# A minibinder for a carboxypeptidase from Strongyloidea

Target carboxypeptidase (possibly a single domain): MILRAITVWLSLCLLKSIEAAPEWERIQSLPNLDEPMRSKQYSGYLNISPVKQLFYWYVESENDPAKDPVVLWLNGGPGCSSLEGLFIEMGPYRVNNFGKSVSRNPWTWNRFANIIYLDAPAGVGFSVRLDKNYNYTDPEVASDNHAAIKFWFERFPERQKNDFYVAGESYGGTYVPTLSALLLNDKDVTNFKV

Starting minibinder: MKSEYEKRRLKEELAIIAYMAQVLLQWKERGNPIQYKLAKEAIADQIIKLIDEVDDDDDDDEEYKEKARQTIEFLIEILADF

Co-folded model of the target and the binder:
């Protein structure tokens, strides 16, 4: 019957859409990279409130993503994008040629760690604050980053088995300890290591 | 007058944004439409801020200014495809 074929077709379309959610965030290639990517990368938005969308970029370890630690990296500033860590500092590929290309960084930290680069707070880098209210306190930033990482582990639940660390530089000297305090008190986060 | 540290950070920010504009074009064709719209709005905001910082300039560092201009020109070319 034509109606049963339409029902099966609709079910397959819905299943395909559900399976594509993590693949929609998969970085399949990097523009103007002169080698194959050495590990999986993902990027997208974490919807932590009606007005706050935090941008993340995740690079899997080049060794063993299933066993290697997960590191959340926060550049700080305040007001600096963590894509500076990714594209200028310790990430697998550094930007060059005025942003036209990237090339291999042999000293990348993701040789032995899975790394999440988070633009925080909302309005920094590619993170968005829809109401344009950029007045933050340090506790609010910590709360937002805490929500973001919990959403991230819901999207990547297989990484809840890995040891999890938070690291940063500059004003990350405030972001890291304030977030760590929230993580230590959250019974739903069992993999965080100091 | 910008310090050498501030000039280096501005060049790095421009380069990251220029690279991310290319990444966003890939999202336009195959990515999540909602995430593409959010990222497009974020990149537009950053470009406006950076143009203002570059235009703030009676600095005579020719290499810094030329690199900033080349990056902005490249960004304008990419934006035409958005």
């Amino acid at each position: 019957m034509i109606l049963r074929a339409i029902t099966v077709w609709l079910s397959l379309c819905l299943l395909k859409s559900i399976e594509a959610a993590p693949e929609w965030e998969r970085i399949q290639s990097l523009p103007n990279l002169d080698e194959p990517m050495r590990s999986k990368q993902y990027s997208g938005y974490l919807n932590i409130s009606p007005v706050k969308q935090l941008f993340y970029w995740y690079v899997e370890s080049e060794n063993d993503p299933a066993k290697d630690p997960v590191v959340l990296w926060l550049n700080g500033g305040p007001g600096c994008s963590s894509l500076e860590g990714l594209f200028i500092e310790m990430g697998p590929y550094r930007v060059n040629n005025f942003g036209k290309s990237v090339s291999r960084n042999p000293w990348t930290w993701n040789r032995f760690a899975n790394i999440i680069y988070l633009d925080a707070p909302a309005g920094v880098g590619f993170s968005v604050r829809l109401d344009k209210n950029y007045n933050y306190t340090d506790p609010e930033v910590a709360s937002d980053n805490h929500a973001a990482i919990k959403f991230w582990f819901e999207r990547f639940p297989e990484r809840q088995k890995n040891d999890f660390y938070v690291a940063g530089e500059s004003y990350g000297g405030t972001y890291v300890p304030t977030l760590s305090a929230l993580l230590l008190n959250d019974k739903d986060v069992t993999n965080f290591k100091v | 007058m910008k310090s050498e540290y501030e000039k280096r950070r501005l060049k790095e920010e421009l380069a990251i944004i220029a690279y991310m504009a290319q990444v966003l074009l890939q999202w336009k064709e195959r990515g999540n439409p909602i995430q593409y719209k959010l990222a497009k709005e974020a990149i537009a905001d950053q470009i406006i801020k950076l143009i203002d910082e570059v235009d703030d300039d009676d600095d005579d560092d020719e290499e810094y200014k030329e690199k900033a201009r080349q990056t902005i020109e490249f960004l304008i070319e990419i934006l035409a495809d958005f």

All structures and binding effects described here are computed predictions that await experimental testing.

## 1. Ile16→Val

With Ile16→Val in the binder's first helix, the design ranks level with the starting sequence, which remains the baseline. Valine, one carbon shorter, loses contact with target Glu84 but still meets Leu83, Phe87 and Ile88. Keeping these hydrophobic partners is apparently sufficient.

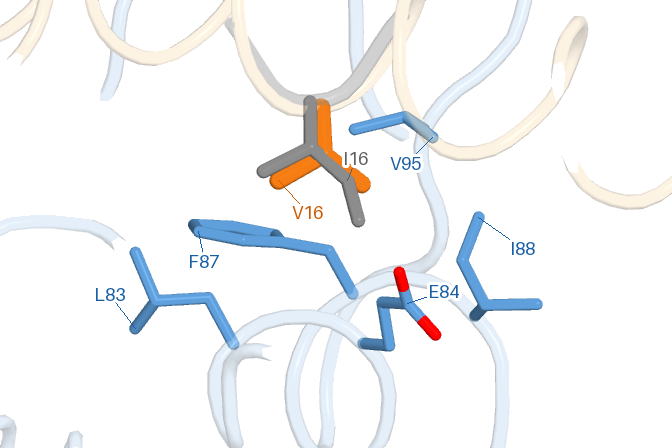
Ile16→Val near target Leu83, Glu84, Phe87 and Ile88, with the old side chain gray, the new one orange and target residues blue. In every panel, a dashed line is a polar contact in that particular model; only those that persist from model to model count as bonds in the text.

## 2. Gln35→Asn

Gln35→Asn, in the second helix, leaves the ranking essentially unchanged and is not adopted. Both amides hydrogen-bond to target Glu25 and rest against Tyr45, so the shorter side chain seems able to do the same job.

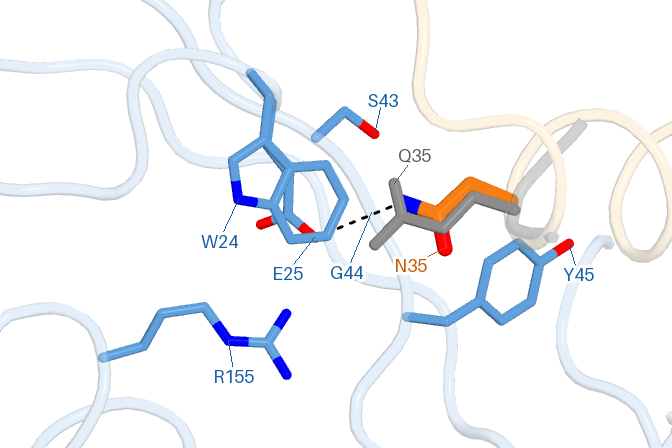
Gln35→Asn near target Glu25 and Tyr45.

## 3. Val23→Gln

The modelled interface deteriorates with Val23→Gln in the first helix. Glutamine keeps valine's contacts with target Pro31 and Trp57 and adds Ile27, but it brings a polar amide among nonpolar groups, probably an unfavorable setting. Nearby, binder Tyr19 loses its backbone hydrogen bond to target Gly99.

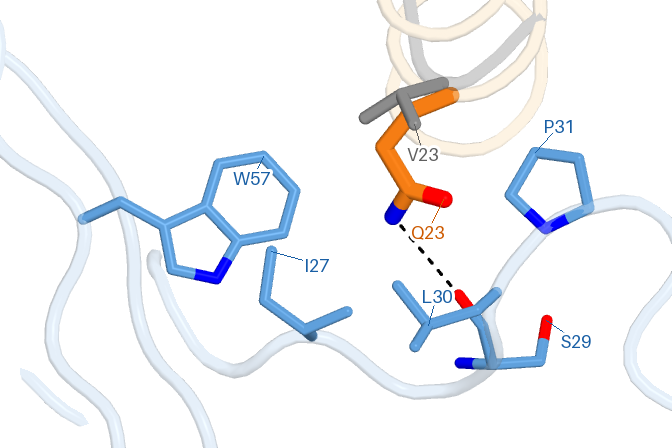
Val23→Gln near target Ile27, Pro31 and Trp57.

## 4. Gly31→Ile

The loop replacement Gly31→Ile ranks lower. Glycine only grazes target Trp24, isoleucine finds no stable partner, and neighboring binder Asn32 loses its own contact with Trp24. The turn between the helices may need backbone angles that a branched residue adopts poorly.

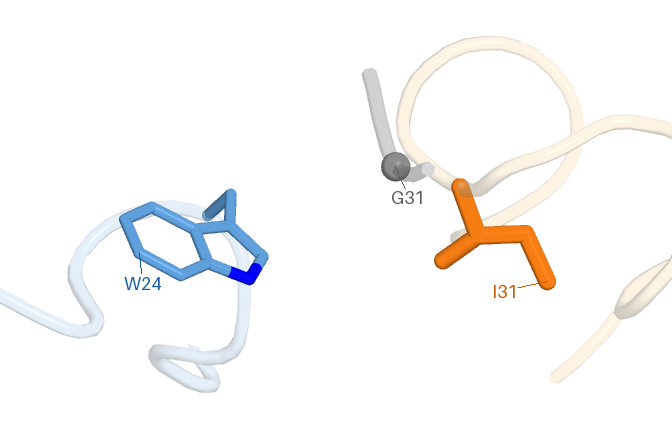
Gly31→Ile near target Trp24.

## 5. Gln35→Gly/Gln46→Glu

Combining Gln35→Gly/Gln46→Glu in the second helix lowers the ranking. Glycine gives up the hydrogen bond to target Glu25 and most of the contact with Tyr45. Glu46, lacking glutamine's amide donor, no longer bonds to the backbone of target Gly125. Either loss could be responsible.

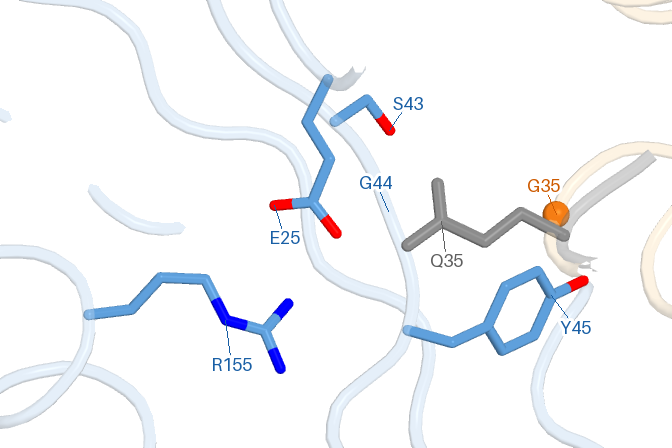
Gln35→Gly near target Glu25 and Tyr45.

## 6. Leu24→His/Gln26→Leu

The design carrying Leu24→His/Gln26→Leu ranks below the baseline. Histidine retains target Phe126 and adds Phe55, but places a polar ring against these hydrophobic residues. Leu26 still touches target Pro31, yet cannot form glutamine's hydrogen bond to Ser29. The two effects cannot be separated here.

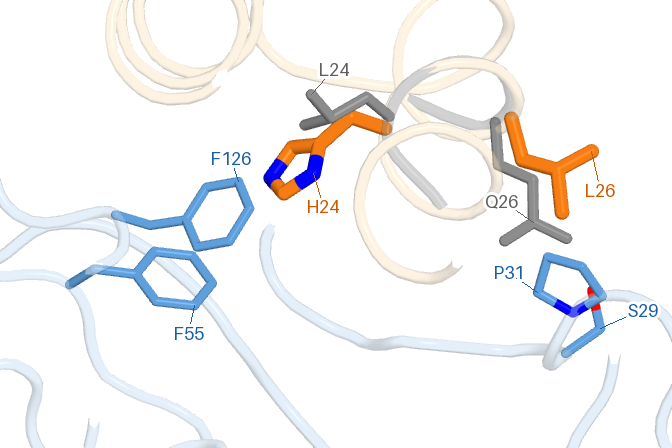
Leu24→His/Gln26→Leu near target Ser29, Pro31, Phe55 and Phe126.

## 7. Tyr19→Trp/Ala39→Val

With Tyr19→Trp/Ala39→Val, the modelled interface deteriorates. Tryptophan occupies tyrosine's site among target Pro31, Phe87, Val95 and Val102, but the hydrogen bonds to the Pro31 and Gly99 backbones disappear. Val39 still touches target Tyr45, without alanine's backbone hydrogen bond to it. Binder Gln22 also loses hydrogen bonds, suggesting that the added bulk disturbs a polar network.

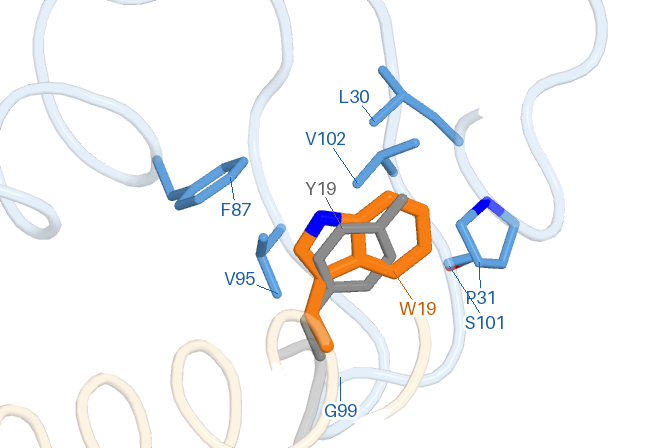
Tyr19→Trp near target Pro31, Phe87, Val95, Gly99 and Val102.

## 8. Ala15→Ile/Thr71→Trp

Ala15→Ile/Thr71→Trp, spanning the first and third helices, ranks lower. Where the original residues only skim the target, both larger ones meet Phe98, and isoleucine also engages Val95. However, binder Ile16 loses target Phe87, and binder Tyr19 loses its backbone bond to Gly99. The new contacts may come at the cost of displacing the first helix.

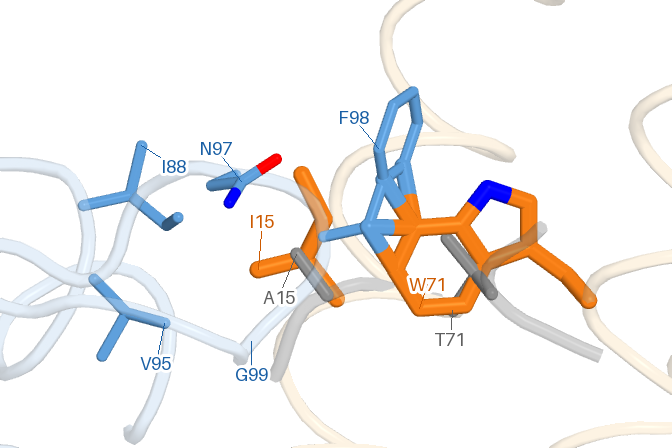
Ala15→Ile/Thr71→Trp near target Val95, Phe98 and Gly99.

## 9. Leu24→Tyr

On its own, Leu24→Tyr lowers the ranking. Like histidine in design 6, tyrosine keeps target Phe126 and gains Phe55. The contacts do not explain the decline, although a rigid ring with a polar group may fit here less well than leucine.

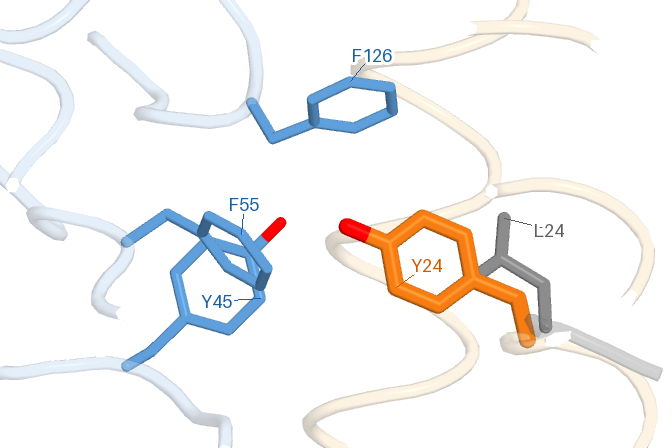
Leu24→Tyr near target Phe55 and Phe126.

## 10. Arg9→Thr/Leu38→Lys

The modelled interface deteriorates sharply with Arg9→Thr/Leu38→Lys. Threonine, short and uncharged, abandons arginine's salt bridge to target Glu84. Lysine keeps target Tyr45 and Gln53 and hydrogen-bonds to Asn47, but loses leucine's hydrophobic contact with Val128. Both replacements may contribute to the large decline.

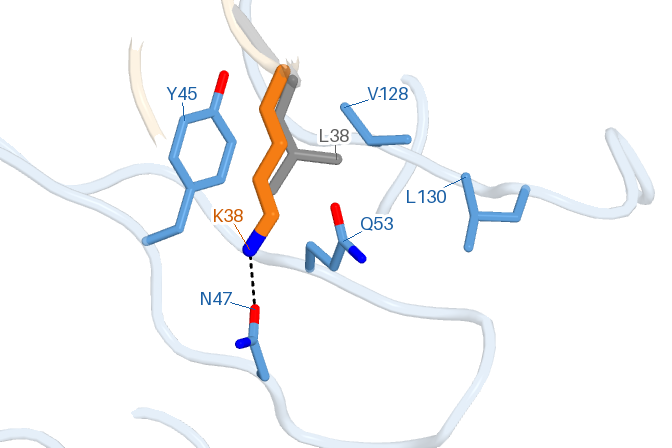
Leu38→Lys near target Tyr45, Asn47, Gln53 and Val128.

## 11. Arg9→Glu/Tyr19→Ile

The pair Arg9→Glu/Tyr19→Ile ranks lower. Reversing the charge at position 9 removes the salt bridge to target Glu84. Isoleucine retains only Pro31, Phe87 and Val95 of tyrosine's target partners, with neither hydrogen bond. Binder Ile16 and Met20 also lose target Phe87, so the disturbance extends along the helix, though it cannot be assigned to one replacement.

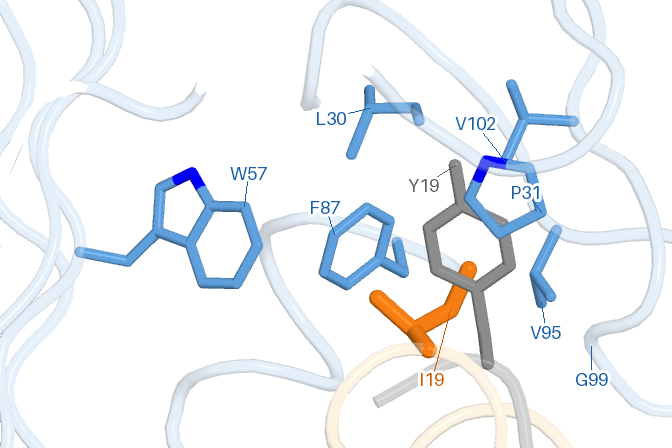
Tyr19→Ile near target Pro31, Phe87, Val95 and Gly99.

## 12. Val23→Phe

With Val23→Phe, the modelled interface improves, and this design becomes the baseline. The ring preserves valine's contacts with target Pro31 and Trp57 while reaching Ile27, Leu30 and Ser43. Glutamine also reached Ile27 in design 3 but ranked lower, suggesting that this pocket rewards added size when it is hydrophobic.

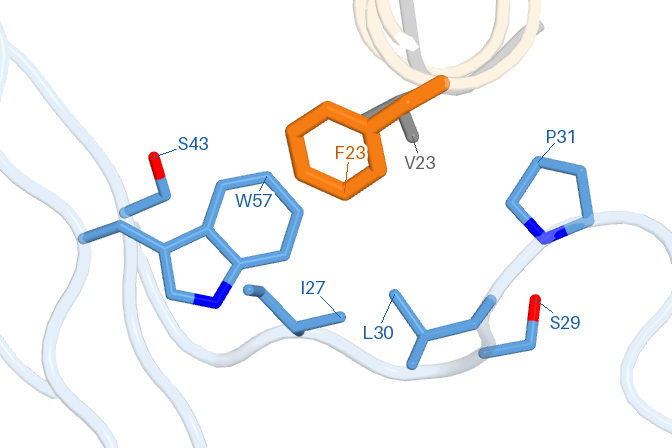
Val23→Phe near target Ile27, Leu30, Pro31, Ser43 and Trp57.

## 13. Trp27→Arg/Phe74→Glu

Trp27→Arg/Phe74→Glu ranks below the new baseline. Tryptophan lies across target Ser43, Gly44, Tyr45 and Phe55, whereas arginine hydrogen-bonds to Ser43 and the backbones of Trp24 and Glu25. In the third helix, Glu74 keeps little of phenylalanine's contact with target Lys100, despite their opposite charges. Losing either aromatic surface could account for the result.

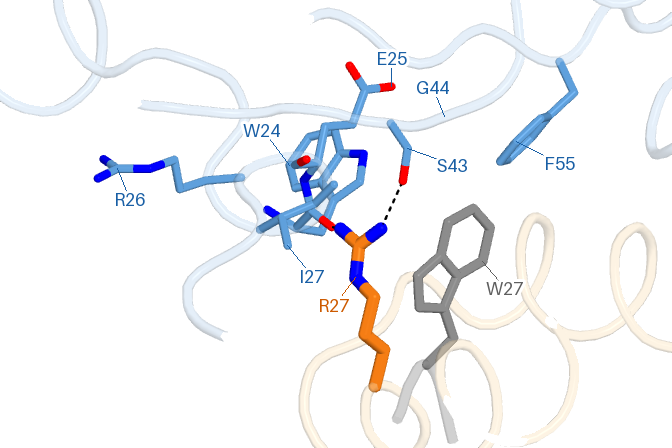
Trp27→Arg near target Trp24, Glu25, Ser43, Gly44 and Phe55.

## 14. Trp27→Arg/Arg30→Asn

The design with Trp27→Arg/Arg30→Asn ranks higher and becomes the baseline, retaining Phe23. Arg27 exchanges tryptophan's packing for hydrogen bonds to the backbones of target Glu25 and Arg26. Asn30 makes no lasting target contact, giving up arginine's bond to the Trp24 backbone.

One arginine thus takes over from another along the same target loop, perhaps with a better approach to its carbonyl oxygens. Since Arg27 also appears in the lower-ranked design 13, its value may depend on context, and neither replacement earns the credit alone.

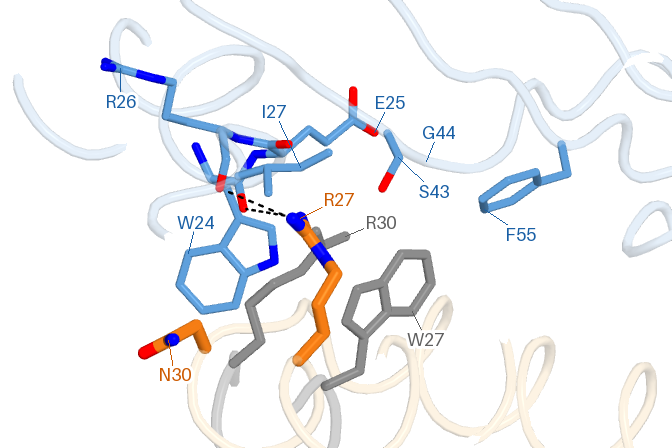
Trp27→Arg/Arg30→Asn near target Trp24, Glu25, Arg26 and Ser43.

## 15. Gln22→Leu/Asp45→Glu

Gln22→Leu/Asp45→Glu ranks far lower, so the baseline stands. Leucine touches target Pro31 and Lys100 but cannot supply glutamine's hydrogen bond to the Gly99 backbone. Glu45 preserves aspartate's salt bridge to target Lys132 and adds a bond to Tyr134. Elsewhere, binder Met20 loses target Phe87, and binder Phe23 loses Leu30. These losses plausibly outweigh the gains, although neither replacement is tested alone.

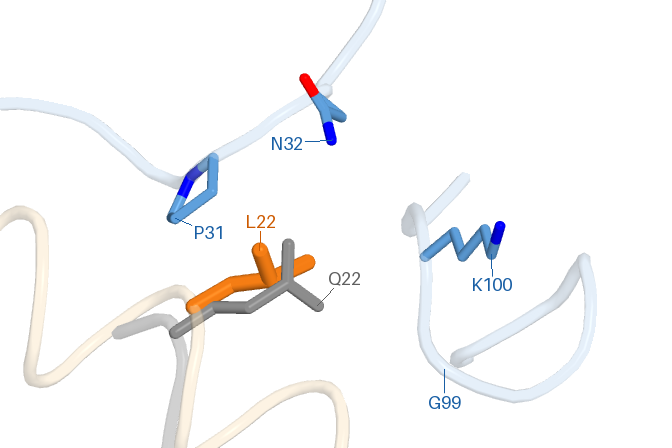
Gln22→Leu near target Pro31, Gly99 and Lys100.

## The resulting binder

Design 14, carrying Val23→Phe/Trp27→Arg/Arg30→Asn, is the best overall. It ranks far above the starting sequence, and its interface is predicted with confidence.

Final sequence: MKSEYEKRRLKEELAIIAYMAQFLLQRKENGNPIQYKLAKEAIADQIIKLIDEVDDDDDDDEEYKEKARQTIEFLIEILADF

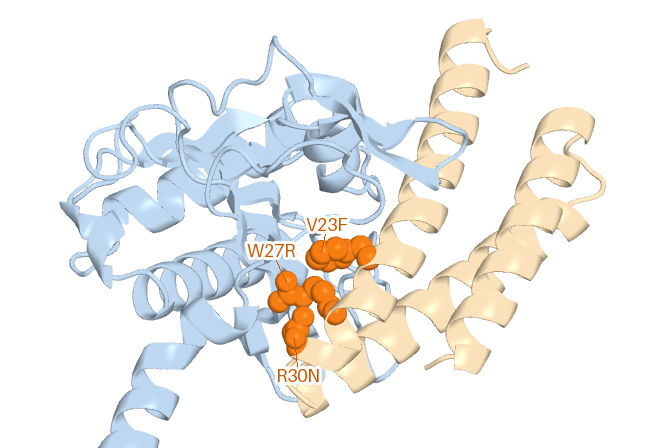
The final complex, with the target pale blue, the binder pale orange and side chains that differ from the start as orange spheres.

## What the target favors

The predictions favor a hydrophobic face on the binder's first helix. Position 16 accepts isoleucine or valine against target Leu83, Phe87 and Ile88, while Met20 and Leu24 meet target Phe126. Phenylalanine at position 23 fills the pocket formed by target Ile27, Leu30, Pro31 and Trp57. Tyrosine at position 19 combines broad packing with a hydrogen bond to the target's Pro31 backbone.

Around this core, the favored designs use polar side chains, though the evidence comes mostly from paired replacements. Binder Gln22, Gln26 and Gln46 hydrogen-bond to target Gly99, Ser29 and Gly125, respectively. Binder Arg9 and Asp45 complement the charges of target Glu84 and Lys132. Arg27, accompanied by Asn30, engages the backbone of the target's Glu25 loop. Along the second helix, Leu38 and either amide at position 35 lie against target Tyr45.

The predictions argue against glutamine at binder position 23, tyrosine at 24 and isoleucine in place of the loop glycine at 31. They also discourage crowding positions 15 and 71 together, or giving up hydrogen bonds and salt bridges merely to touch more of the target.